# Shaping an antibody against profilin

A tryptophan sits just past the N-terminus of profilin, a small actin-binding protein, offering a broad aromatic face to a binder. This run began with an antibody Fv modelled against that ring and its neighbours.

Profilin sequence: MSWQAYVDTSLVATGHIDKGAIVSAAGDSAWATSADFQLKPEEMKAISSIVSENKAAIDKAFAEGLYIGGERYVLTRVEGRSLYARAGRLGVAVAKTTQAIVVGHHGEAQVAGNATSTVEALADYLIGQGY

Starting antibody: VH: QVQLVQSGAEVKKPGSSVKVSCKASGYFYTGDAISWVRQAPGQGLEWIGGIFYFFELTNYNAKFQGRVTITVDKSTTTAYMELSSLRSEDTAVYFCARSPGREYYGGMHVWGQGTTVTVSS VL: DIQMTQSPSSLSASVGDRVTITCKASQSIYSYLAWYQQKPGKAPKFLIYAASNRASGVPDRFSGSGSGTDFTLTISSLQPEDFATYFCQQAVSLRDTFGQGTKLEIK

Here is the predicted structure of the unmutated complex.
């Protein structure tokens, strides 16, 4: 029984995500991460606030950007419990569940739509399991 | 080195409850889980459920949903499994086992010695 | 739930024999498979993880292989102390499942 299996199999092994994480819904701890994908405490809190529909956090992120691993991404979409942000051909898709937040990063060779669908599919599955 | 030491054997009547303890002698890290696995006489291993130690997030085998509660006491580094509405078919050895959060790919690398629970009238 | 099916259910072999036990998953578990050895009256012992990696202290005669749905545990030269029941376990989901076990008897 391991949260890391979801990052490794349901995210990275799909080929649509190069690095992933699962974070508590409150944004206060990482339950699982890819080895080279370290989210700072303030980054997890910002993500949590945005996908929890905090208007001030959403407005700030649109104005100033969203930081992932210390790098700035341009927030391009927020839809309820989900967000997408870009840095050139790189991107980050995020979806909140009841107890968790699924984070998926994609590289230059990967496609935003596939990355977003992969992250949303895992989030839906976790909701169905009571997470 | 983590070691898991379980409480002693129990003899119970049908309809009662049993609570088995599993005390750890080492540290837990983020993402570590404790599972409970039972083995009826002459039978295989059956996963009952588990708990992520620090997060206290539980997951149960659907067969036991509604009859089992798994908890931790962080002050004593002890996990507990309580099974209610006992029947004779619940007679088994009950094991606790630890899975590290990242290492061993979810494998149960350390096991308790087992607790025999006998349910008889 | 992911079902794990082992074969054979039991087998007899002589010291020195090469023994193969198989485990099949009802869906892909990638390489998230563990093997355990259990002797009568004892707790299971961690034998193989991630389909092919030996746990600490496990003799070289034990090897695991496979990925996806089909997995194999091999004992290259059976020893008297290898008399036991062997279990596979998938660990890819939050609901762990075991194979039904393979009892290995030594003639």
């Amino acid at each position: 029984m391991s949260w890391q299996a979801y990052v490794d199999t349901s995210l990275v092994a799909t080929g649509h995500i190069d690095k992933g994480a699962i974070v508590s819904a409150a944004g206060d701890s990482a339950w699982a991460t890819s080895a080279d994908f370290q989210l700072k405490p303030e980054e997890m809190k910002a993500i949590s606030s945005i996908v929890s529909e905090n208007k001030a956090a959403i407005d700030k992120a649109f104005a100033e950007g969203l930081y992932i691993g210390g790098e700035r991404y341009v927030l391009t979409r927020v839809e309820g419990r989900s967000l997408y942000a870009r840095a050139g051909r790189l991107g980050v898709a995020v979806a909140k569940t009841t107890q968790a937040i699924v984070v998926g990063h994609h590289g230059e060779a990967q496609v935003a739509g596939n990355a977003t669908s992969t992250v949303e599919a895992l989030a839906d599955y976790l909701i169905g399991q009571g997470y | 080195q983590v070691q898991l030491v379980q409480s002693g054997a129990e003899v119970k009547k049908p309809g009662s409850s049993v609570k088995v303890s599993c005390k750890a002698s080492g540290y837990f890290y983020t993402g570590d889980a404790i599972s409970w696995v039972r083995q009826a006489p002459g039978q295989g291993l059956e996963w009952i459920g588990g708990i992520f130690y620090f997060f206290e997030l539980t997951n149960y085998n659907a067969k036991f949903q509604g009859r089992v509660t798994i908890t931790v006491d962080k002050s004593t580094t002890t996990a507990y499994m309580e099974l209610s509405s006992l029947r004779s078919e619940d007679t088994a050895v009950y094991f606790c086992a630890r899975s590290p959060g990242r290492e061993y790919y979810g494998g149960m690398h350390v096991w308790g010695q087992g607790t025999t629970v006998t349910v008889s009238s | 739930d992911i079902q794990m099916t082992q074969s054979p259910s039991s087998l007899s072999a002589s010291v020195g024999d090469r023994v193969t036990i198989t485990c099949k998953a009802s869906q892909s578990i990638y390489s998230y498979l563990a093997w355990y050895q259990q002797k009568p009256g004892k707790a299971p012992k961690f034998l193989i993880y991630a389909a092919s990696n030996r746990a600490s202290g496990v003799p070289d005669r034990f090897s695991g292989s496979g990925s996806g749905t089909d997995f194999t545990l091999t004992i290259s030269s059976l020893q008297p102390e290898d008399f036991a029941t062997y279990f596979c376990q998938q660990a890819v989901s939050l609901r762990d499942t075991f194979g039904q076990g393979t009892k290995l008897e030594i003639k």

All structures and outcomes here were computed, and no affinity was measured. Numbering runs sequentially along each chain rather than following an antibody scheme. Antibody residues are marked heavy-chain or light-chain, and the rest are profilin's. Each round mutated the template, meaning the best design so far.

## Round 1

With heavy-chain Phe55Ile and Asn59Phe and light-chain Val92Tyr and Ser93Leu, the predicted interaction was essentially undisturbed, and the template stayed. Heavy-chain Phe59 still lay against Met1 and Tyr131 but gave up asparagine's hydrogen bond to Tyr131. Light-chain Tyr92 gained a hydrogen bond to Thr9, and light-chain Leu93 a backbone one to Ser2. Gains and losses may have cancelled.

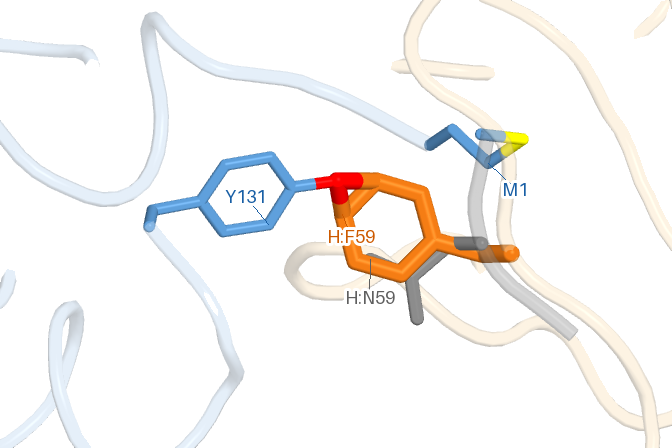
Heavy-chain Asn59Phe beside Met1 and Tyr131, with the old side chain gray, the new one orange and profilin's residues blue. Throughout, dashed lines are the polar contacts of just the one model drawn; the text goes by what most predictions agree on, which may be fewer bonds.

## Round 2

Heavy-chain Glu103Ser with light-chain Ser31Asp, Val92Ile and Ser93Thr improved predicted binding, and all four entered the template. Light-chain Ile92 kept valine's contact with Thr9, perhaps covering that helix better with its extra carbon. Light-chain Thr93 only grazed profilin and the other two had no stable contact, so the contacts explain little of the gain.

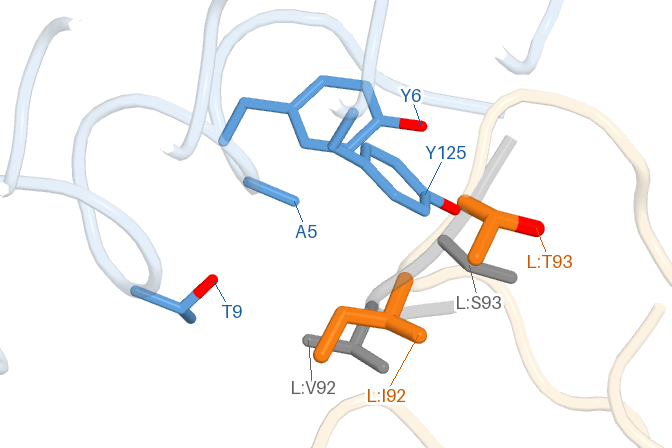
Light-chain Val92Ile and Ser93Thr near Ala5, Tyr6, Thr9 and Tyr125.

## Round 3

According to the model, heavy-chain Leu57Tyr with light-chain Tyr32Val and Thr93Val likely diminished binding greatly, leaving no reliable pose. Light-chain Tyr32 had rested on Ala5 and Thr9 and hydrogen-bonded to Asp8, a bond valine's side chain cannot make. Tyrosine may also have crowded Trp31, where heavy-chain Leu57 had fitted.

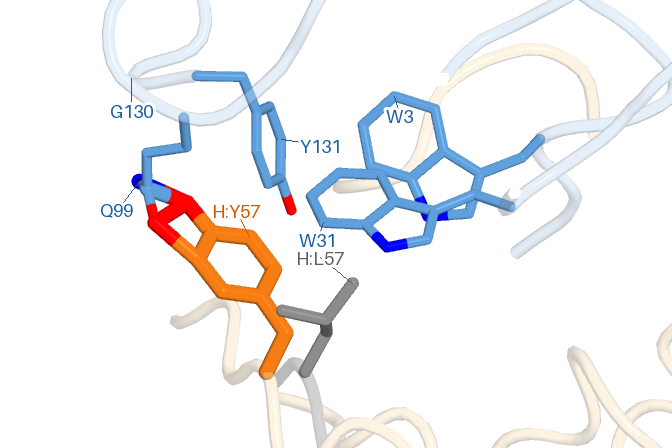
Heavy-chain Leu57Tyr among Trp3, Trp31, Gln99 and Tyr131.

## Round 4

Due to heavy-chain Thr30Glu and Phe55Ser and light-chain Leu94Met, the predicted interaction was greatly reinforced, and this became the template. Light-chain Met94 kept leucine's contacts with Met1, Trp3, Tyr6 and Tyr131, adding Ser2 and a backbone hydrogen bond to Tyr6. Its flexible, unbranched chain may settle more easily among those rings.

Heavy-chain Glu30 reached Ser29 and Trp31, where threonine had made no lasting contact, and heavy-chain Ser55 still touched Trp31. Nearby, heavy-chain Leu57 gained Gln99 and Tyr131 and the heavy-chain Thr58 backbone bonded to Tyr131, although heavy-chain Asn59 lost some packing. No single mutation can take the credit.

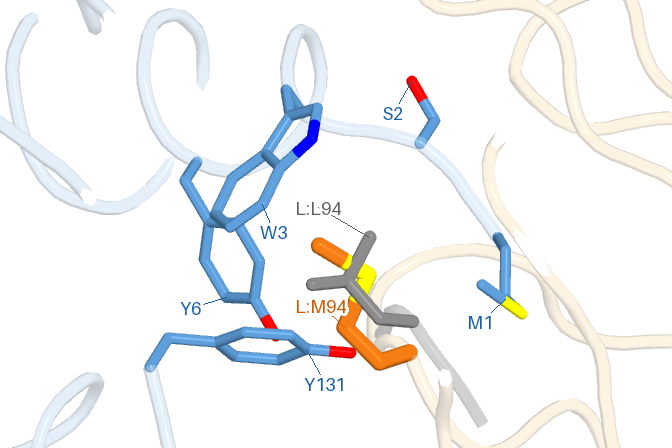
Light-chain Leu94Met among Met1, Ser2, Trp3, Tyr6 and Tyr131.

## Round 5

Heavy-chain Glu30Arg, Gly31Asp and Gly106Gln with light-chain Tyr30Pro sharply weakened predicted binding, and the antibody could not be placed with confidence. The mutations reversed a charge beside Ser29 and Trp31, enlarged two glycines at the interface's edge and removed a ring from Thr9 and Ala13. Any of these could have hurt.

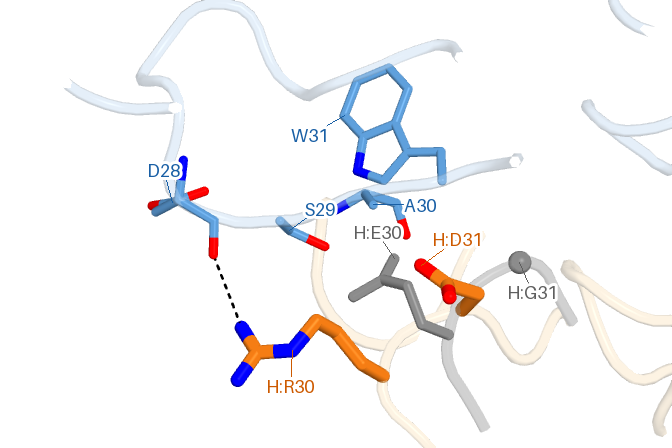
Heavy-chain Glu30Arg and Gly31Asp beside Asp28, Ser29, Ala30 and Trp31.

## Round 6

The model suggested that heavy-chain Glu30Asn and Gly50Asn with light-chain Ile92Val likely diminished binding severely, with no dependable pose. Light-chain Val92 had sat against Thr9 in the starting design, so suspicion falls more on the heavy-chain pair. Heavy-chain Gly50 had brushed Met1 and may have had no room for a side chain.

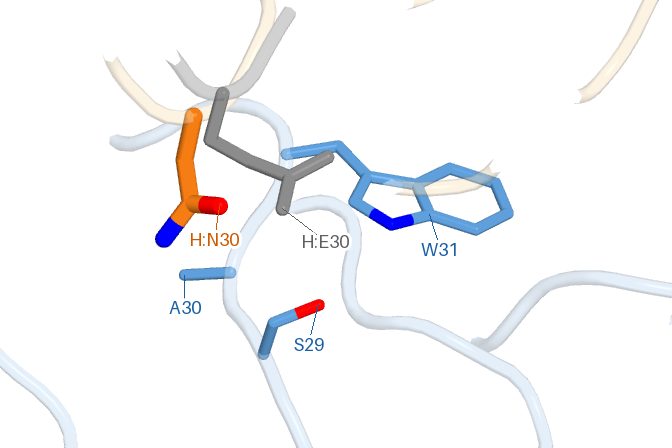
Heavy-chain Glu30Asn near Ser29, Ala30 and Trp31.

## Round 7

Due to light-chain Thr93Ile, Met94Ile and Asp96Phe, the modelled interaction was badly undermined and its geometry became uncertain. Phenylalanine could not reproduce the hydrogen bond from light-chain Asp96 to the Met1 backbone. Branched isoleucine may also have fitted less well than methionine among Trp3, Tyr6 and Tyr131.

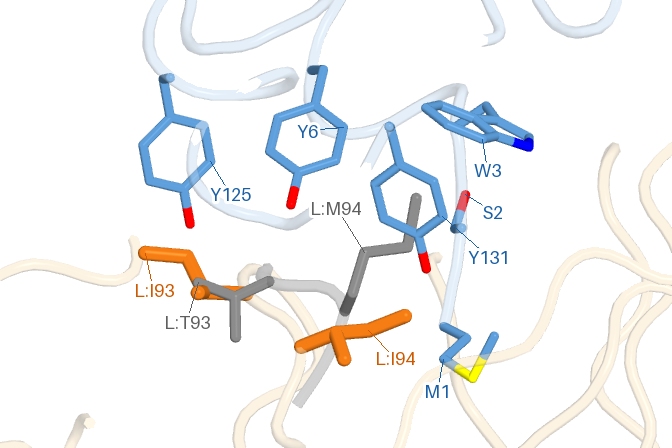
Light-chain Met94Ile and Thr93Ile, laid onto the template's pose, near Met1, Trp3, Tyr6 and Tyr131.

## Round 8

Heavy-chain Phe52Trp and Leu57Ile greatly weakened predicted binding. Both kept their partners: Met1, Ser2 and Trp3 for the former, and Trp31, Gln99 and Tyr131 for the latter. However, heavy-chain Thr58 lost its backbone bond to Tyr131, and light-chain Met94 lost Met1 and Ser2. A larger ring or a shifted branch may have nudged the neighbours out of place.

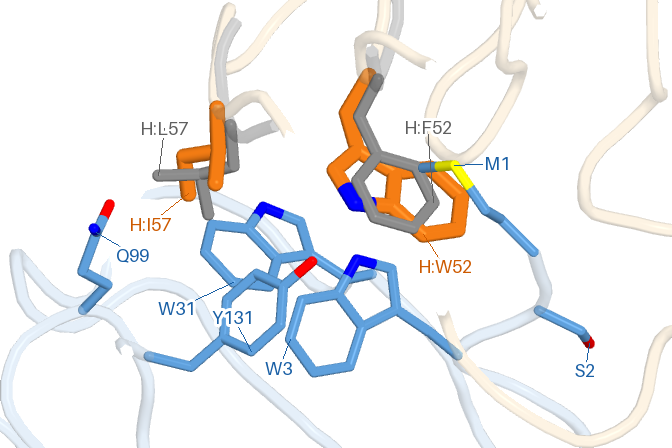
Heavy-chain Phe52Trp and Leu57Ile with Met1, Trp3, Trp31, Gln99 and Tyr131.

## Round 9

By the model's account, heavy-chain Thr58Tyr and light-chain Asp31Ser likely enhanced binding, and both were carried forward. Heavy-chain Tyr58 kept the backbone bond to Tyr131, while the restored light-chain Ser31 made no persistent contact. Its neighbour, light-chain Tyr32, gained packing against Asp8, possibly because a repelling negative charge had gone.

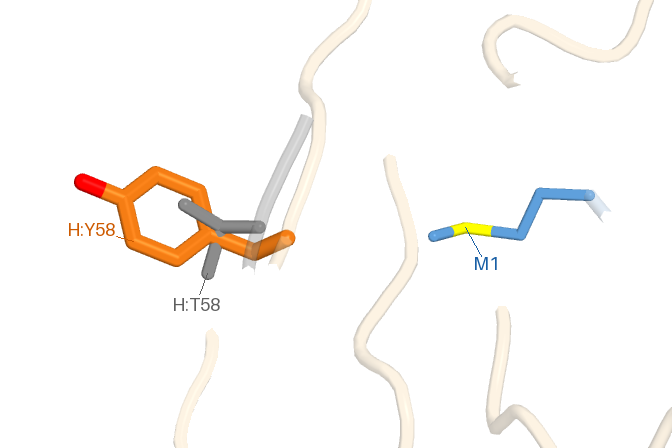
Heavy-chain Thr58Tyr shown with Met1.

## Round 10

Due to heavy-chain Tyr58Glu, Asn59Trp and Gly101Ala, the predicted interaction was severely undermined, and no trustworthy pose emerged. Heavy-chain Tyr58 and Asn59 had both hydrogen-bonded to Tyr131, profilin's last residue. Added bulk, or a negative charge near the C-terminus, may have disrupted that arrangement.

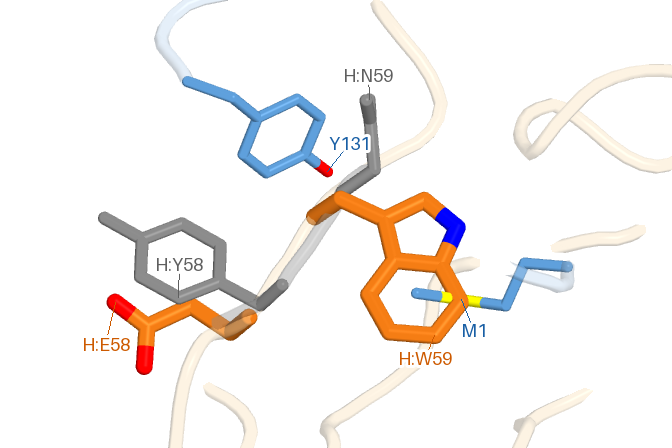
Heavy-chain Asn59Trp and Tyr58Glu, laid onto the template's pose, near Met1 and Tyr131.

## Round 11

Heavy-chain Ser55Thr and light-chain Thr93Ala weakened predicted binding. Heavy-chain Thr55 still met Trp31, but light-chain Ala93 lost threonine's glancing contacts with Ser2 and Tyr6, and light-chain Met94 slipped off Ser2. The light-chain threonine may have helped position its loop, though neither mutation was tested alone.

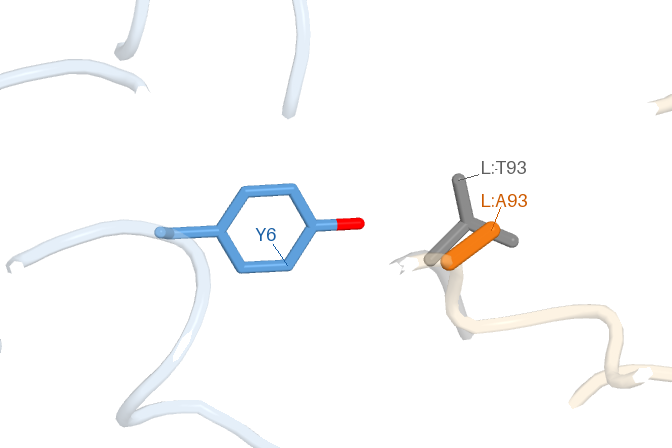
Light-chain Thr93Ala beside Tyr6.

## Round 12

In the model, heavy-chain Glu30Phe and Ser55Tyr likely diminished binding greatly. Heavy-chain Tyr55 kept Trp31, reached Ser24 and hydrogen-bonded to Asp28 and Ser29. Meanwhile, heavy-chain Phe30 touched Ser29 instead of Trp31, and heavy-chain Asn59 lost its bond to Tyr131. The new contacts may have come at the expense of more useful ones.

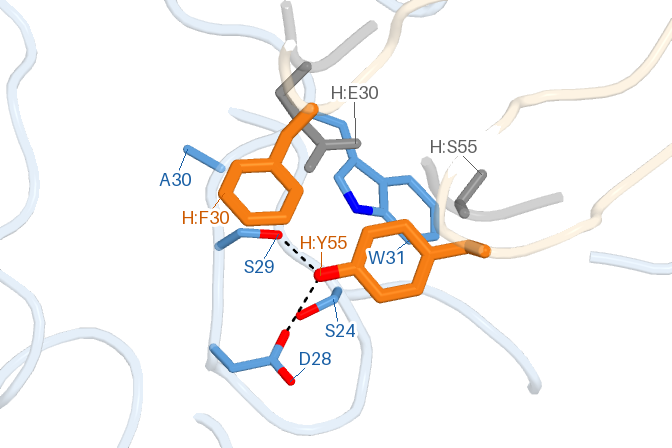
Heavy-chain Ser55Tyr and Glu30Phe near Ser24, Asp28, Ser29 and Trp31.

## Round 13

Due to heavy-chain Ile51Val and Tyr58Leu, the computed interaction was undermined. Heavy-chain Val51 still skimmed Met1, heavy-chain Leu58 kept the backbone bond to Tyr131, and heavy-chain Glu30 even gained a hydrogen bond to Trp31. The contacts do not explain this decline.

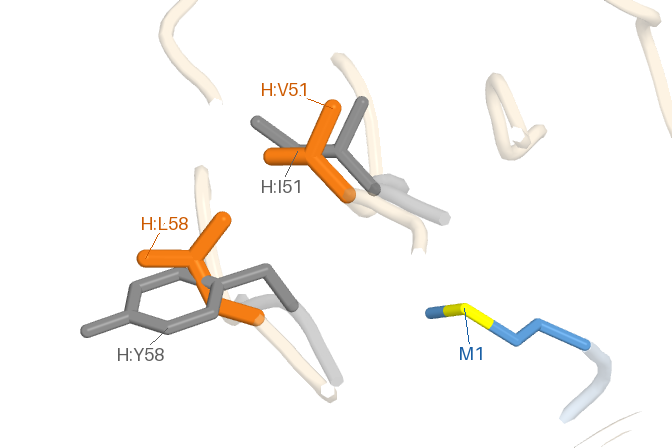
Heavy-chain Tyr58Leu and Ile51Val shown with Met1.

## Round 14

Heavy-chain Glu30Tyr, Ala33Arg and Gly50Tyr sharply weakened predicted binding. The antibody took a different pose, with heavy-chain Tyr30 against Thr14, His16 and Thr118 rather than Trp31. Heavy-chain Ala33 and Gly50 had both bordered Met1, so their large replacements plausibly filled the space it needed.

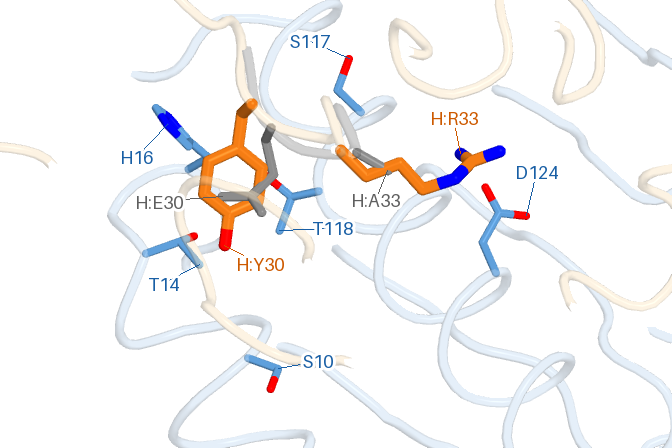
Heavy-chain Glu30Tyr and Ala33Arg near Thr14, His16, Thr118 and Asp124, with the template laid onto the variant's pose.

## Round 15

Judging by the model, heavy-chain Ser55Leu with light-chain Tyr32Arg and Asp96Ser likely diminished binding severely, leaving the pose unresolved. Arginine might have paired with Asp8, but it replaced a ring that also covered Ala5 and Thr9. The shorter, neutral light-chain Ser96 may also have failed to hold the Met1 backbone.

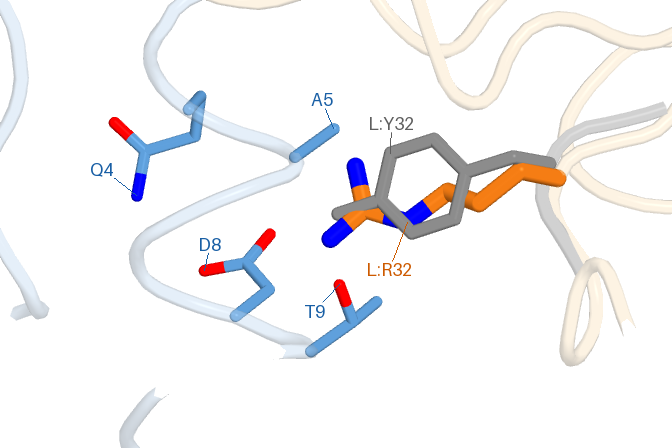
Light-chain Tyr32Arg, laid onto the template's pose, beside Gln4, Ala5, Asp8 and Thr9.

## Round 16

Due to heavy-chain Ile51Met and Gly106Ile, the predicted interaction was greatly undermined. Heavy-chain Met51 remained at the fringe of Met1, while heavy-chain Ile106 pressed on Ser2, which glycine had only brushed. Heavy-chain Ser55 lost Trp31, although heavy-chain Glu30 gained contacts on that loop. Bulk near the N-terminus may have shifted the fit.

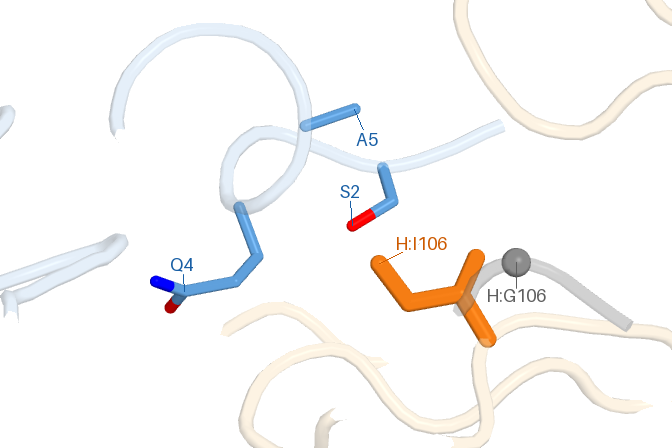
Heavy-chain Gly106Ile near Ser2, Gln4 and Ala5.

## Round 17

Heavy-chain Ile51Gln and Leu57Thr with light-chain Tyr32Asn and Met94Arg drastically weakened predicted binding and gave no convincing pose. Heavy-chain Leu57 and light-chain Met94 had both lain against Trp3 and Tyr131, and light-chain Tyr32 along the helix. Polar replacements probably suited those surfaces poorly, especially if arginine's charge had to be buried.

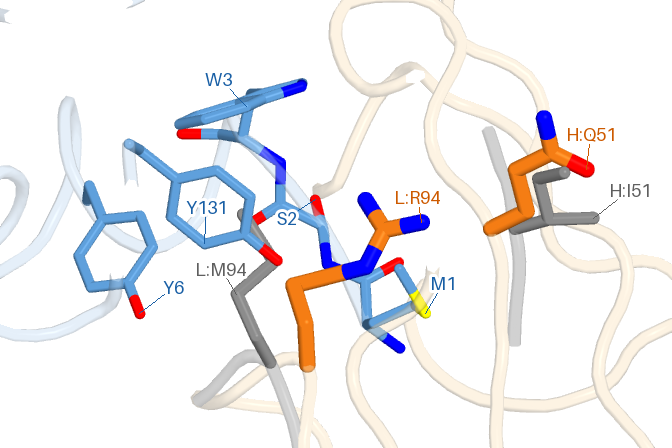
Light-chain Met94Arg and heavy-chain Ile51Gln, laid onto the template's pose, near Met1, Trp3, Tyr6 and Tyr131.

## The final design

The best design came from round 9, with a confidently modelled interface and far better predicted binding than the start. It carried heavy-chain Thr30Glu, Phe55Ser, Thr58Tyr and Glu103Ser, plus light-chain Val92Ile, Ser93Thr and Leu94Met.

Final antibody: VH: QVQLVQSGAEVKKPGSSVKVSCKASGYFYEGDAISWVRQAPGQGLEWIGGIFYFSELYNYNAKFQGRVTITVDKSTTTAYMELSSLRSEDTAVYFCARSPGRSYYGGMHVWGQGTTVTVSS VL: DIQMTQSPSSLSASVGDRVTITCKASQSIYSYLAWYQQKPGKAPKFLIYAASNRASGVPDRFSGSGSGTDFTLTISSLQPEDFATYFCQQAITMRDTFGQGTKLEIK

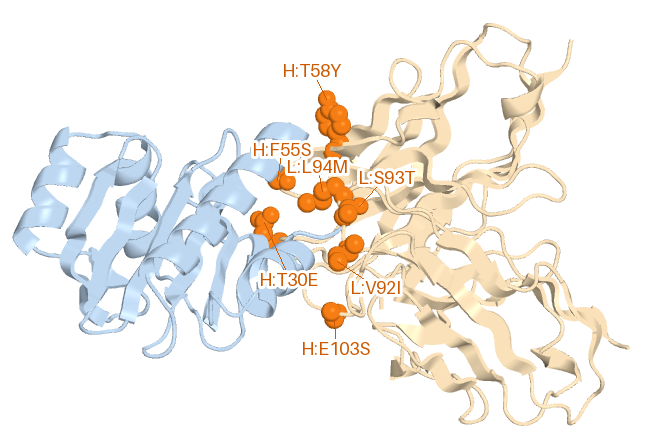
The final complex, with profilin pale blue, the antibody pale orange and side chains that differ from the start as orange spheres.

## What profilin wants from a binder

Mutations always came in groups, so preferences at single positions are inferences. The predictions favored a hydrophobic core around Trp3, formed by aromatic heavy-chain Phe52, aliphatic heavy-chain Leu57 and flexible light-chain Met94. Along the helix, they favored the rings of light-chain Tyr30 and Tyr32, with light-chain Ile92 against Thr9.

Polar side chains held both ends of profilin, with light-chain Asp96 bonding to Met1 and heavy-chain Asn59 to Tyr131, alongside the heavy-chain Tyr58 backbone. At Trp31, the favored pair was heavy-chain Glu30 and the small heavy-chain Ser55.

The predictions disfavored designs that put charge in the core, removed the hydrogen-bonding side chains, or added bulk at heavy-chain Ala33, Gly50 or Gly106, where small residues seemed to leave room for profilin's N-terminus.